# Mutating a nanobody against a DUF4325 domain-containing protein

The site on this target, a DUF4325 domain-containing protein from Actinomycetes, posed a problem of mixed chemistry. Its helices and strands placed aromatic rings among acidic and basic side chains, so a binder had to cover nonpolar surface without stranding polar groups away from water. All structures here were modeled, and every effect on binding is a prediction rather than a measurement.

Target sequence: MGDRHVFEDSQDERGSRRYADAYLDGDGRLVLSIHDLGPVVEDFFGCFEYESFTTFSVEQTTRLRADLGEDLIAAIGERFASQRELAEYAAALVGSGEHWSRAGD

Starting nanobody (VHH): QVQLQESGGGLVQAGGSLRLSCAASGRTRGILLYGWYRQAPGKEREFVATIDYAEYTIYADSVKGRFTISRDNAKNTVYLQMNSLKPEDTAVYYCAATRNGNLGGSLGDESAYDYWGQGTQVTVSS

The two are predicted to dock like this:
């Protein structure tokens, strides 16, 4: 079971929040997620929440583990300062993950 | 009720660069995804790149490392910087967008996009 590495859990002066992390799902796939809440989402979308998930396949995740380390989440937390850095590195090495996003309440 | 207008296409020598722009107008609030697609004569339209609101990007293998997609949410505009152009990049390039979107599955699913531009021609000469 892999834990979760949090890249960002922040709030701006208007109360908008961002949560960005990386974790292994129940099938052993690396998932990168972003959750934005509040005024910034309301200004842009007219709703309260934006979220996205980028999911690497089991094969892609296995290749990332071979490159970064057996404890993948720990290795990610030690090596990358931001989810963007991780996402760019992973895509270059193993190809893009499947991306899903939405804005809504 | 979103209109997309591409610009920046043209004729360029192999090895050169072009920057495409796509301006969204109309009810442009809340565009979740932008994408670029291209269609060469006699071929099916193919995926080039996509970018979401949070600026996560996905590229087709054929353009990775040479093309860069970006967006300016304040201007409701998406860009495609195309470097190291090759004759096989010759195509009409289409901008696509959606306001609402659960975009699942693999790259290049055209059905994810609700709005499409008219296209701009890019011709790369050898």
């Amino acid at each position: 079971m892999g834990d979760r590495h949090v890249f960002e859990d922040s709030q701006d002066e208007r109360g908008s929040r961002r949560y960005a992390d990386a974790y292994l799902d129940g099938d052993g796939r690396l998932v990168l997620s972003i959750h934005d809440l509040g005024p910034v989402v309301e200004d842009f979308f007219g709703c309260f929440e934006y979220e996205s998930f980028t999911t690497f396949s089991v094969e892609q995740t296995t290749r990332l583990r071979a490159d970064l380390g057996e404890d993948l989440i720990a290795a990610i937390g030690e090596r990358f300062a931001s989810q963007r850095e991780l996402a760019e590195y992973a895509a270059a090495l193993v190809g893009s993950g499947e991306h899903w996003s939405r804005a809504g309440d | 009720q979103v209109q997309l207008q591409e610009s920046g296409g043209g004729l360029v020598q192999a090895g050169g660069s072009l920057r495409l722009s796509c301006a969204a107008s109309g009810r442009t609030r809340g565009i979740l995804l932008y994408g670029w697609y291209r269609q060469a004569p006699g071929k099916e339209r193919e995926f080039v790149a996509t970018i979401d609101y949070a600026e996560y990007t996905i590229y087709a293998d054929s353009v990775k490392g040479r093309f860069t997609i970006s967006r300016d949410n304040a201007k409701n505009t998406v860009y495609l910087q195309m470097n190291s152009l090759k004759p096989e990049d010759t195509a009409v390039y289409y901008c696509a967008a959606t306001r609402n979107g659960n975009l699942g599955g693999s790259l290049g699913d055209e059905s994810a996009y609700d709005y499409w531009g008219q296209g701009t021609q890019v011709t790369v000469s050898s």

Numbering is sequential along each chain, not by an antibody scheme. Every mutation was made in the binder, on the running best.

## Step 1: L32→Q

With L32→Q introduced, the predicted verdict for binding was impairment. In CDR1, L32 had nestled against target F45, Y50, S101 and R102. Glutamine kept the F45 contact and hydrogen-bonded to S101, but that bond apparently did not repay the lost nonpolar packing.

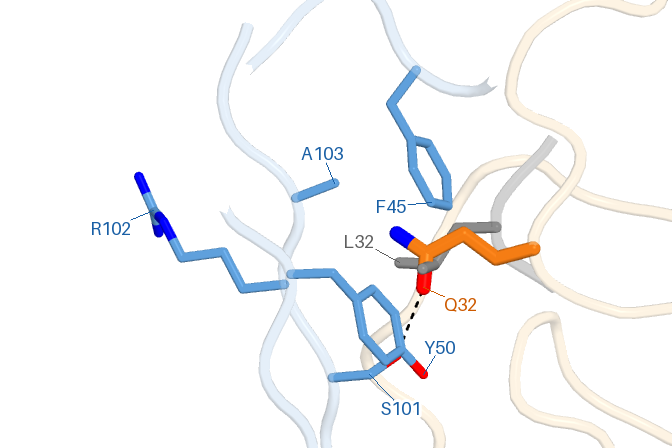
L32→Q, with the old side chain gray, the new one orange and target F45, Y50, S101 and R102 blue. Only one of the repeated predictions is pictured each time, with dashes for its possible hydrogen bonds; the text counts only contacts that most of the models share.

## Step 2: G30→R

The G30→R variant was predicted to bind less tightly than the running best. This CDR1 glycine had shared a backbone hydrogen bond with target F44. Arginine instead lay against target F45 and bonded to its backbone, while binder R29 lost its bond to target E42. The added bulk probably displaced the loop.

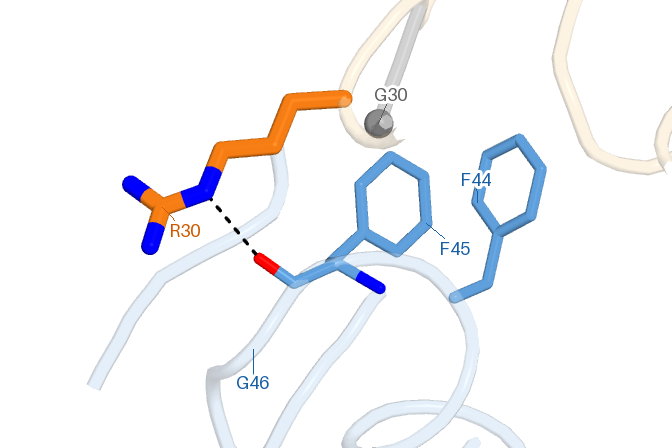
G30→R beside target F44, F45 and G46.

## Step 3: Y53→D

With Y53→D in place, computed binding was far weaker than for the running best. The CDR2 tyrosine had rested against target F44, F45 and Y50, whereas the variant could not be placed reliably. A short, charged side chain was presumably a poor substitute for a ring among these aromatics.

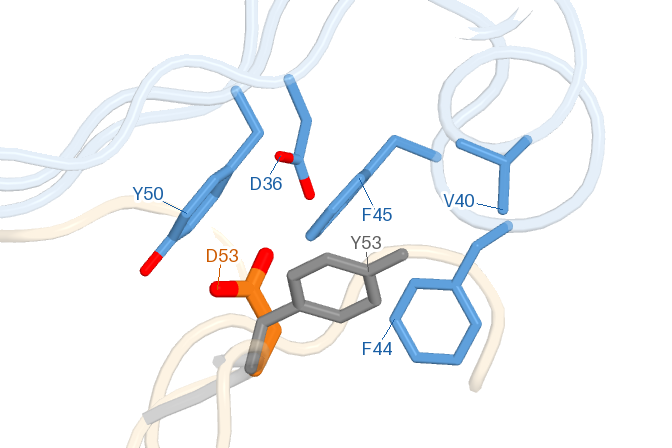
Y53→D laid onto the earlier design's pose, with target D36, F44, F45 and Y50.

## Step 4: E55→S

For the E55→S variant, the modeled interface bound worse. E55 in CDR2 had formed a salt bridge with target R84, which the shorter, neutral serine only grazed. Losing the charge pair was the likely cost.

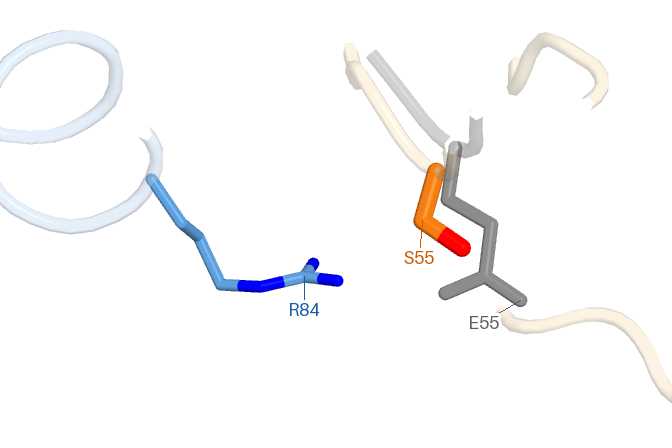
E55→S beside target R84.

## Step 5: L33→I + I58→T + G101→Q + L103→F

The L33→I + I58→T + G101→Q + L103→F variant was predicted to bind worse. In CDR3, Q101 and F103 gained backbone hydrogen bonds with target A103 and S101, respectively. However, CDR2 residue 58 loosened its contact with target S96, and CDR1 residue 33 lost a faint one with target S101. These mixed changes identified no single cause.

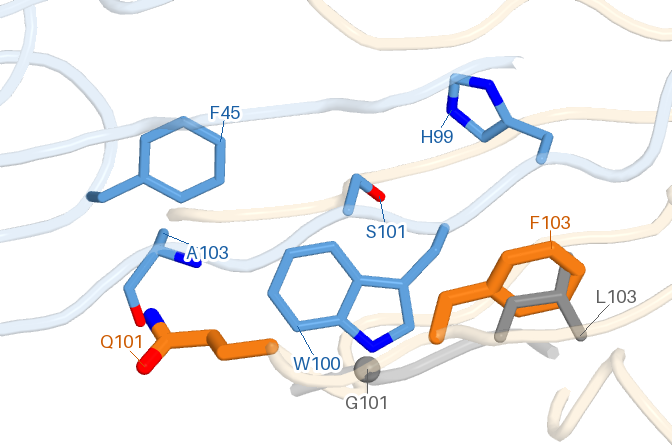
G101→Q + L103→F with target F45, H99, W100, S101 and A103.

## Step 6: L32→R

Introducing L32→R brought a large predicted impairment. Arginine still lay against target F45 and R102 but gave up leucine's packing with Y50 and S101. As with glutamine, nonpolar contact was lost, and a positive charge near target R102 may have added to the penalty.

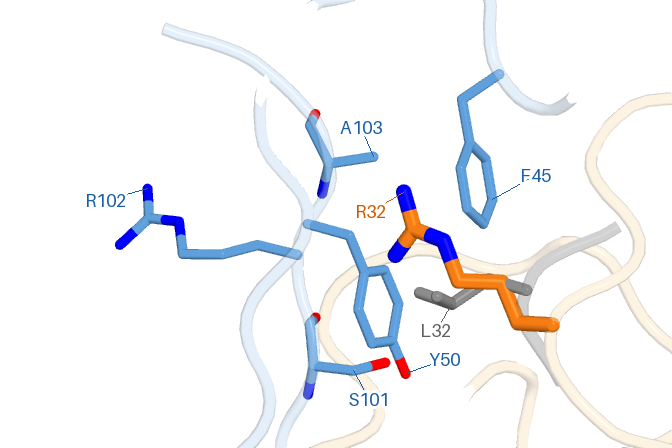
L32→R among target F45, Y50, S101 and R102.

## Step 7: R29→T + L32→F + G105→S

The R29→T + L32→F + G105→S variant was computed to bind far less tightly than the running best. In CDR1, threonine lost R29's hydrogen bonds to the backbone of target E42 and D43, and F32 packed only against target F45 and Y50. CDR3 residue 105 stayed marginal. Binder Y53 gained a bond to target D36, but binder Y56 and I58 slipped off target A87 and S96. Either CDR1 mutation could have contributed.

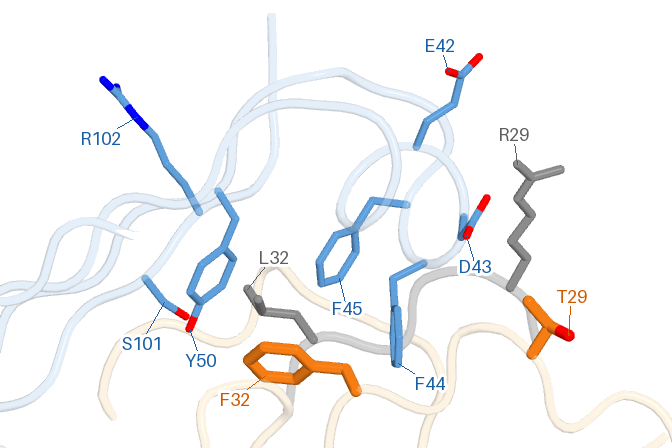
L32→F + R29→T with target E42, D43, F45 and Y50.

## Step 8: Y53→N + A54→V + N102→L

With Y53→N + A54→V + N102→L in place, predicted binding was far weaker, and no dependable pose emerged. Previously, binder Y53 and A54 had both met target Y50, and N102 in CDR3 had leaned on target W100. Removal of the tyrosine ring was a plausible cause, given step 3, though the other mutations could not be cleared.

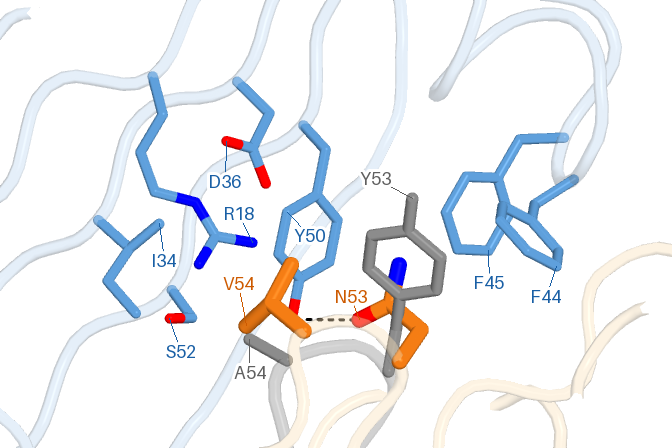
Y53→N + A54→V with target I34, F44, F45 and Y50.

## Step 9: E55→G

For the E55→G variant, the interface was predicted to bind worse. Glycine's backbone hydrogen-bonded to target R84, but the salt bridge was gone. As with serine, this suggested that the charge mattered in the starting design, which remained the running best.

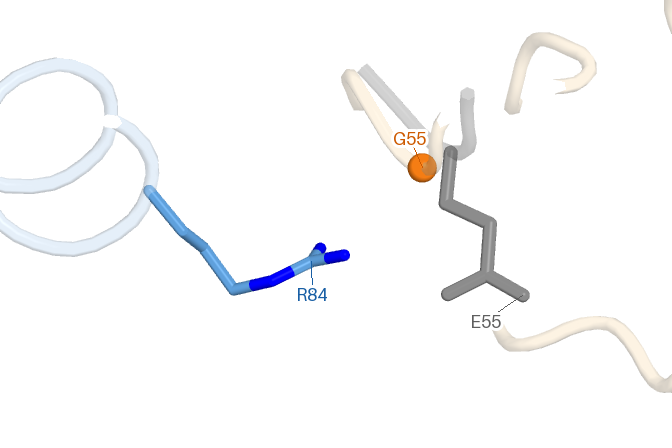
E55→G beside target R84.

## Step 10: N100→P

The N100→P variant bound better in the model and became the running best. Neither residue at this CDR3 position held a steady contact with the target, so direct contacts did not explain the gain. Proline restricts the backbone and may have favored a loop shape suited to the site.

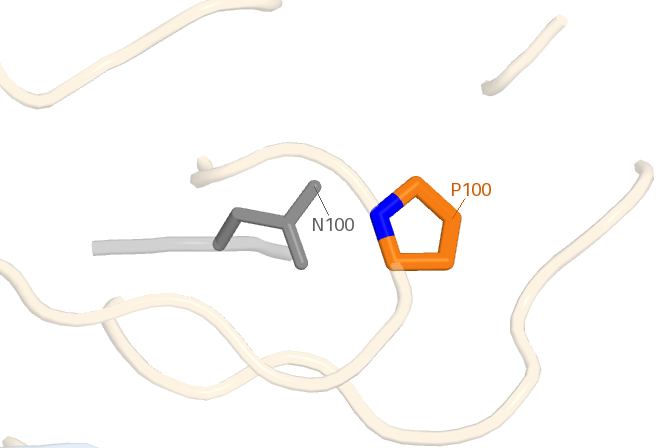
N100→P with the old binder laid onto the new pose and no target residue close enough to draw.

## Step 11: N102→G

With N102→G introduced, the predicted verdict was essentially no change. In the proline-bearing design, binder N102 lay against target G104, while glycine only brushed target R102. The side chain seemed dispensable, and the running best stood.

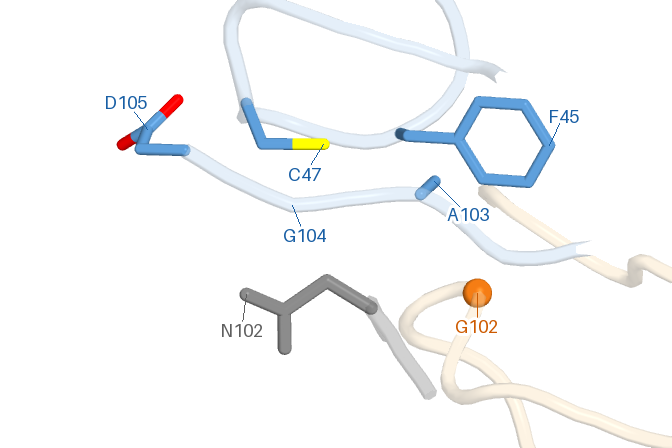
N102→G near target F45, C47, A103 and G104.

## Step 12: E55→G + N102→G + G105→V + G108→Q

The E55→G + N102→G + G105→V + G108→Q variant was predicted to bind more tightly than the running best, and replaced it. Binder E55 had already lost its steady contact with target R84, which may explain why glycine was now tolerated. In CDR3, G102 skimmed target R102 through G104, V105 kept a backbone bond with target S101, and residue 108 still made no steady contact.

The new contacts arose elsewhere. Binder P100 settled against target F45 and A103, and binder Y56 bonded to the backbone of target G97, although binder L32 left target S101. The loops may have reseated, but no single mutation could take the credit.

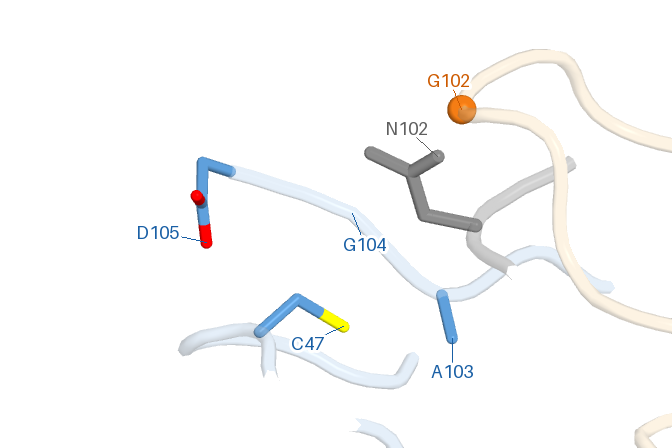
N102→G near target C47, A103, G104 and D105.

## Step 13: G30→M + P100→L + V105→S + S106→H

With G30→M + P100→L + V105→S + S106→H in place, computed binding was far weaker than for the running best. Binder G30, V105 and S106 had bonded to the backbone of target F44, S101 and H99, respectively, and P100 had covered target F45 and A103. The variant's pose was too uncertain to read. Crowding at position 30 and loss of proline's rigidity were both possible causes.

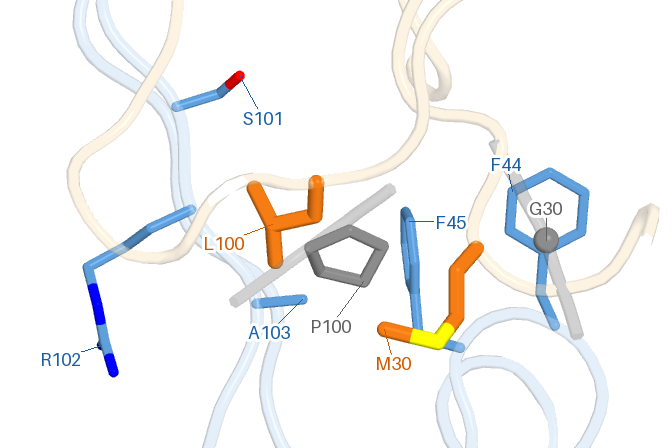
P100→L + G30→M with target F44, F45 and A103.

## Step 14: L32→I + Y56→L + G104→Y + L107→F

For the L32→I + Y56→L + G104→Y + L107→F variant, the modeled interface bound worse. Binder I32 kept leucine's partners and added target S101 and A103. In CDR3, Y104 bonded to target E51 and met F53, W100 and R102, while F107 lay along target H99 through S101. In CDR2, L56 traded tyrosine's contacts with target T54, A87, G97 and H99 for I34, and D52 stopped packing against target H99. With so much gained, the contacts did not readily explain the decline.

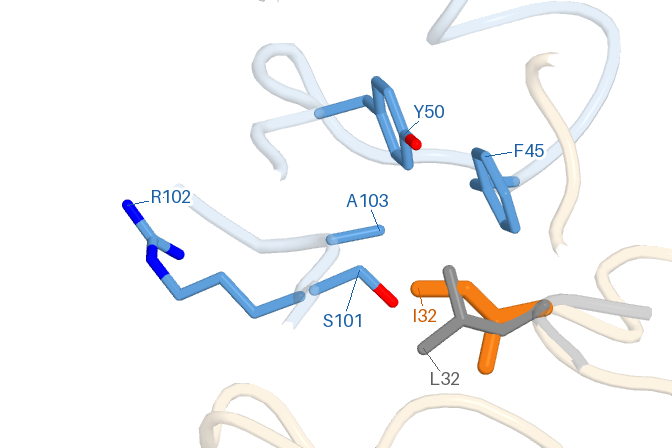
L32→I among target F45, Y50, S101, R102 and A103.

## Step 15: Y56→I + I58→V + G104→L

The Y56→I + I58→V + G104→L variant was predicted to bind better and was carried forward. Where glycine had made only glancing contact, binder L104 spread across target F53, W100, S101 and R102. Binder I56 touched the target lightly, and residue 58 moved from target S96 to H99. Binder D52 switched a hydrogen bond from target H99 to S101, which binder L32 also regained. Leucine's burial against the aromatic rings may have outweighed the lost tyrosine contacts, but it was never tested alone.

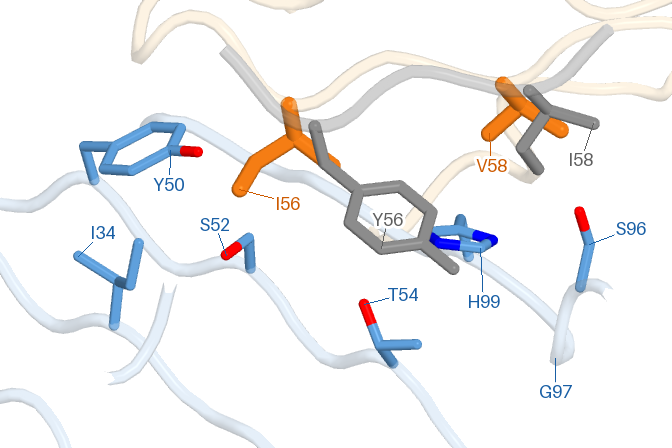
Y56→I + I58→V with target I34, Y50, S96 and H99.

## Step 16: G30→M + P100→V + G102→M + V105→T

Introducing G30→M + P100→V + G102→M + V105→T brought a large predicted impairment. Binder M30 lost the backbone bond with target F44, and M102 lost the bonds that glycine's backbone had by then formed with target R102 and A103. Binder V100 and T105 kept their predecessors' contacts. This pointed toward the glycine replacements without isolating either.

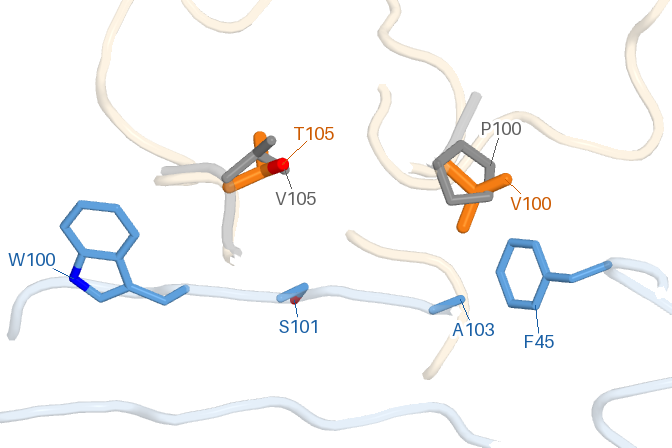
P100→V + V105→T with target F45, W100, S101 and A103.

## The final design and what this target wants

The overall best came from step 15 and was predicted to bind far better than the start, with a confidently modeled interface. It carried E55→G + Y56→I + I58→V + N100→P + N102→G + G104→L + G105→V + G108→Q.

Final sequence: QVQLQESGGGLVQAGGSLRLSCAASGRTRGILLYGWYRQAPGKEREFVATIDYAGITVYADSVKGRFTISRDNAKNTVYLQMNSLKPEDTAVYYCAATRPGGLLVSLQDESAYDYWGQGTQVTVSS

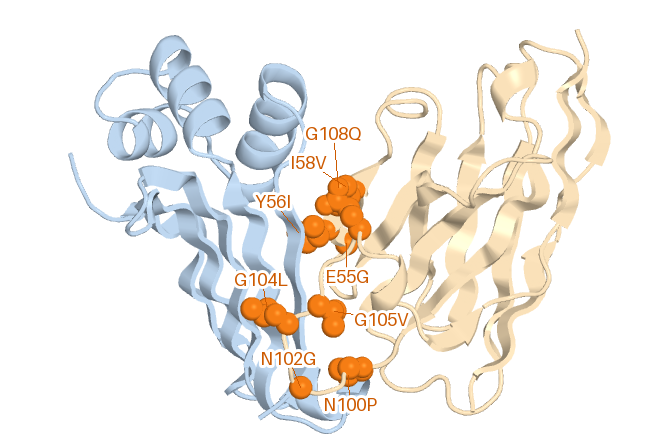
The final complex, with the target pale blue, the binder pale orange and side chains that differ from the start as orange spheres.

The predictions favored covering the target's F44, F45 and Y50 cluster with an aromatic ring at binder position 53 and a leucine at 32. Beside them, they favored keeping binder R29 and G30, which hydrogen-bonded to the target backbone from E42 to F44. Binder D52 supplied bonds to target Y50 and S101, though it was never varied.

Along the target strand from H99 to A103, the predictions favored a CDR3 that combined backbone pairing, through binder G102, V105 and L107, with nonpolar cover. Proline at binder position 100 was the only gain shown by a lone mutation. Glycine at 102 and leucine at 104 belonged to favorable combinations, so their individual worth was less certain.

The models argued against polar or charged replacements at binder positions 32 and 53, and against bulk at 30. Removing the acid at 55 was costly while it paired with target R84, but was tolerated in a combination made after that pair had lapsed. Extra contacts alone did not ensure better predicted binding, so each mutation had to be judged in the design that carried it.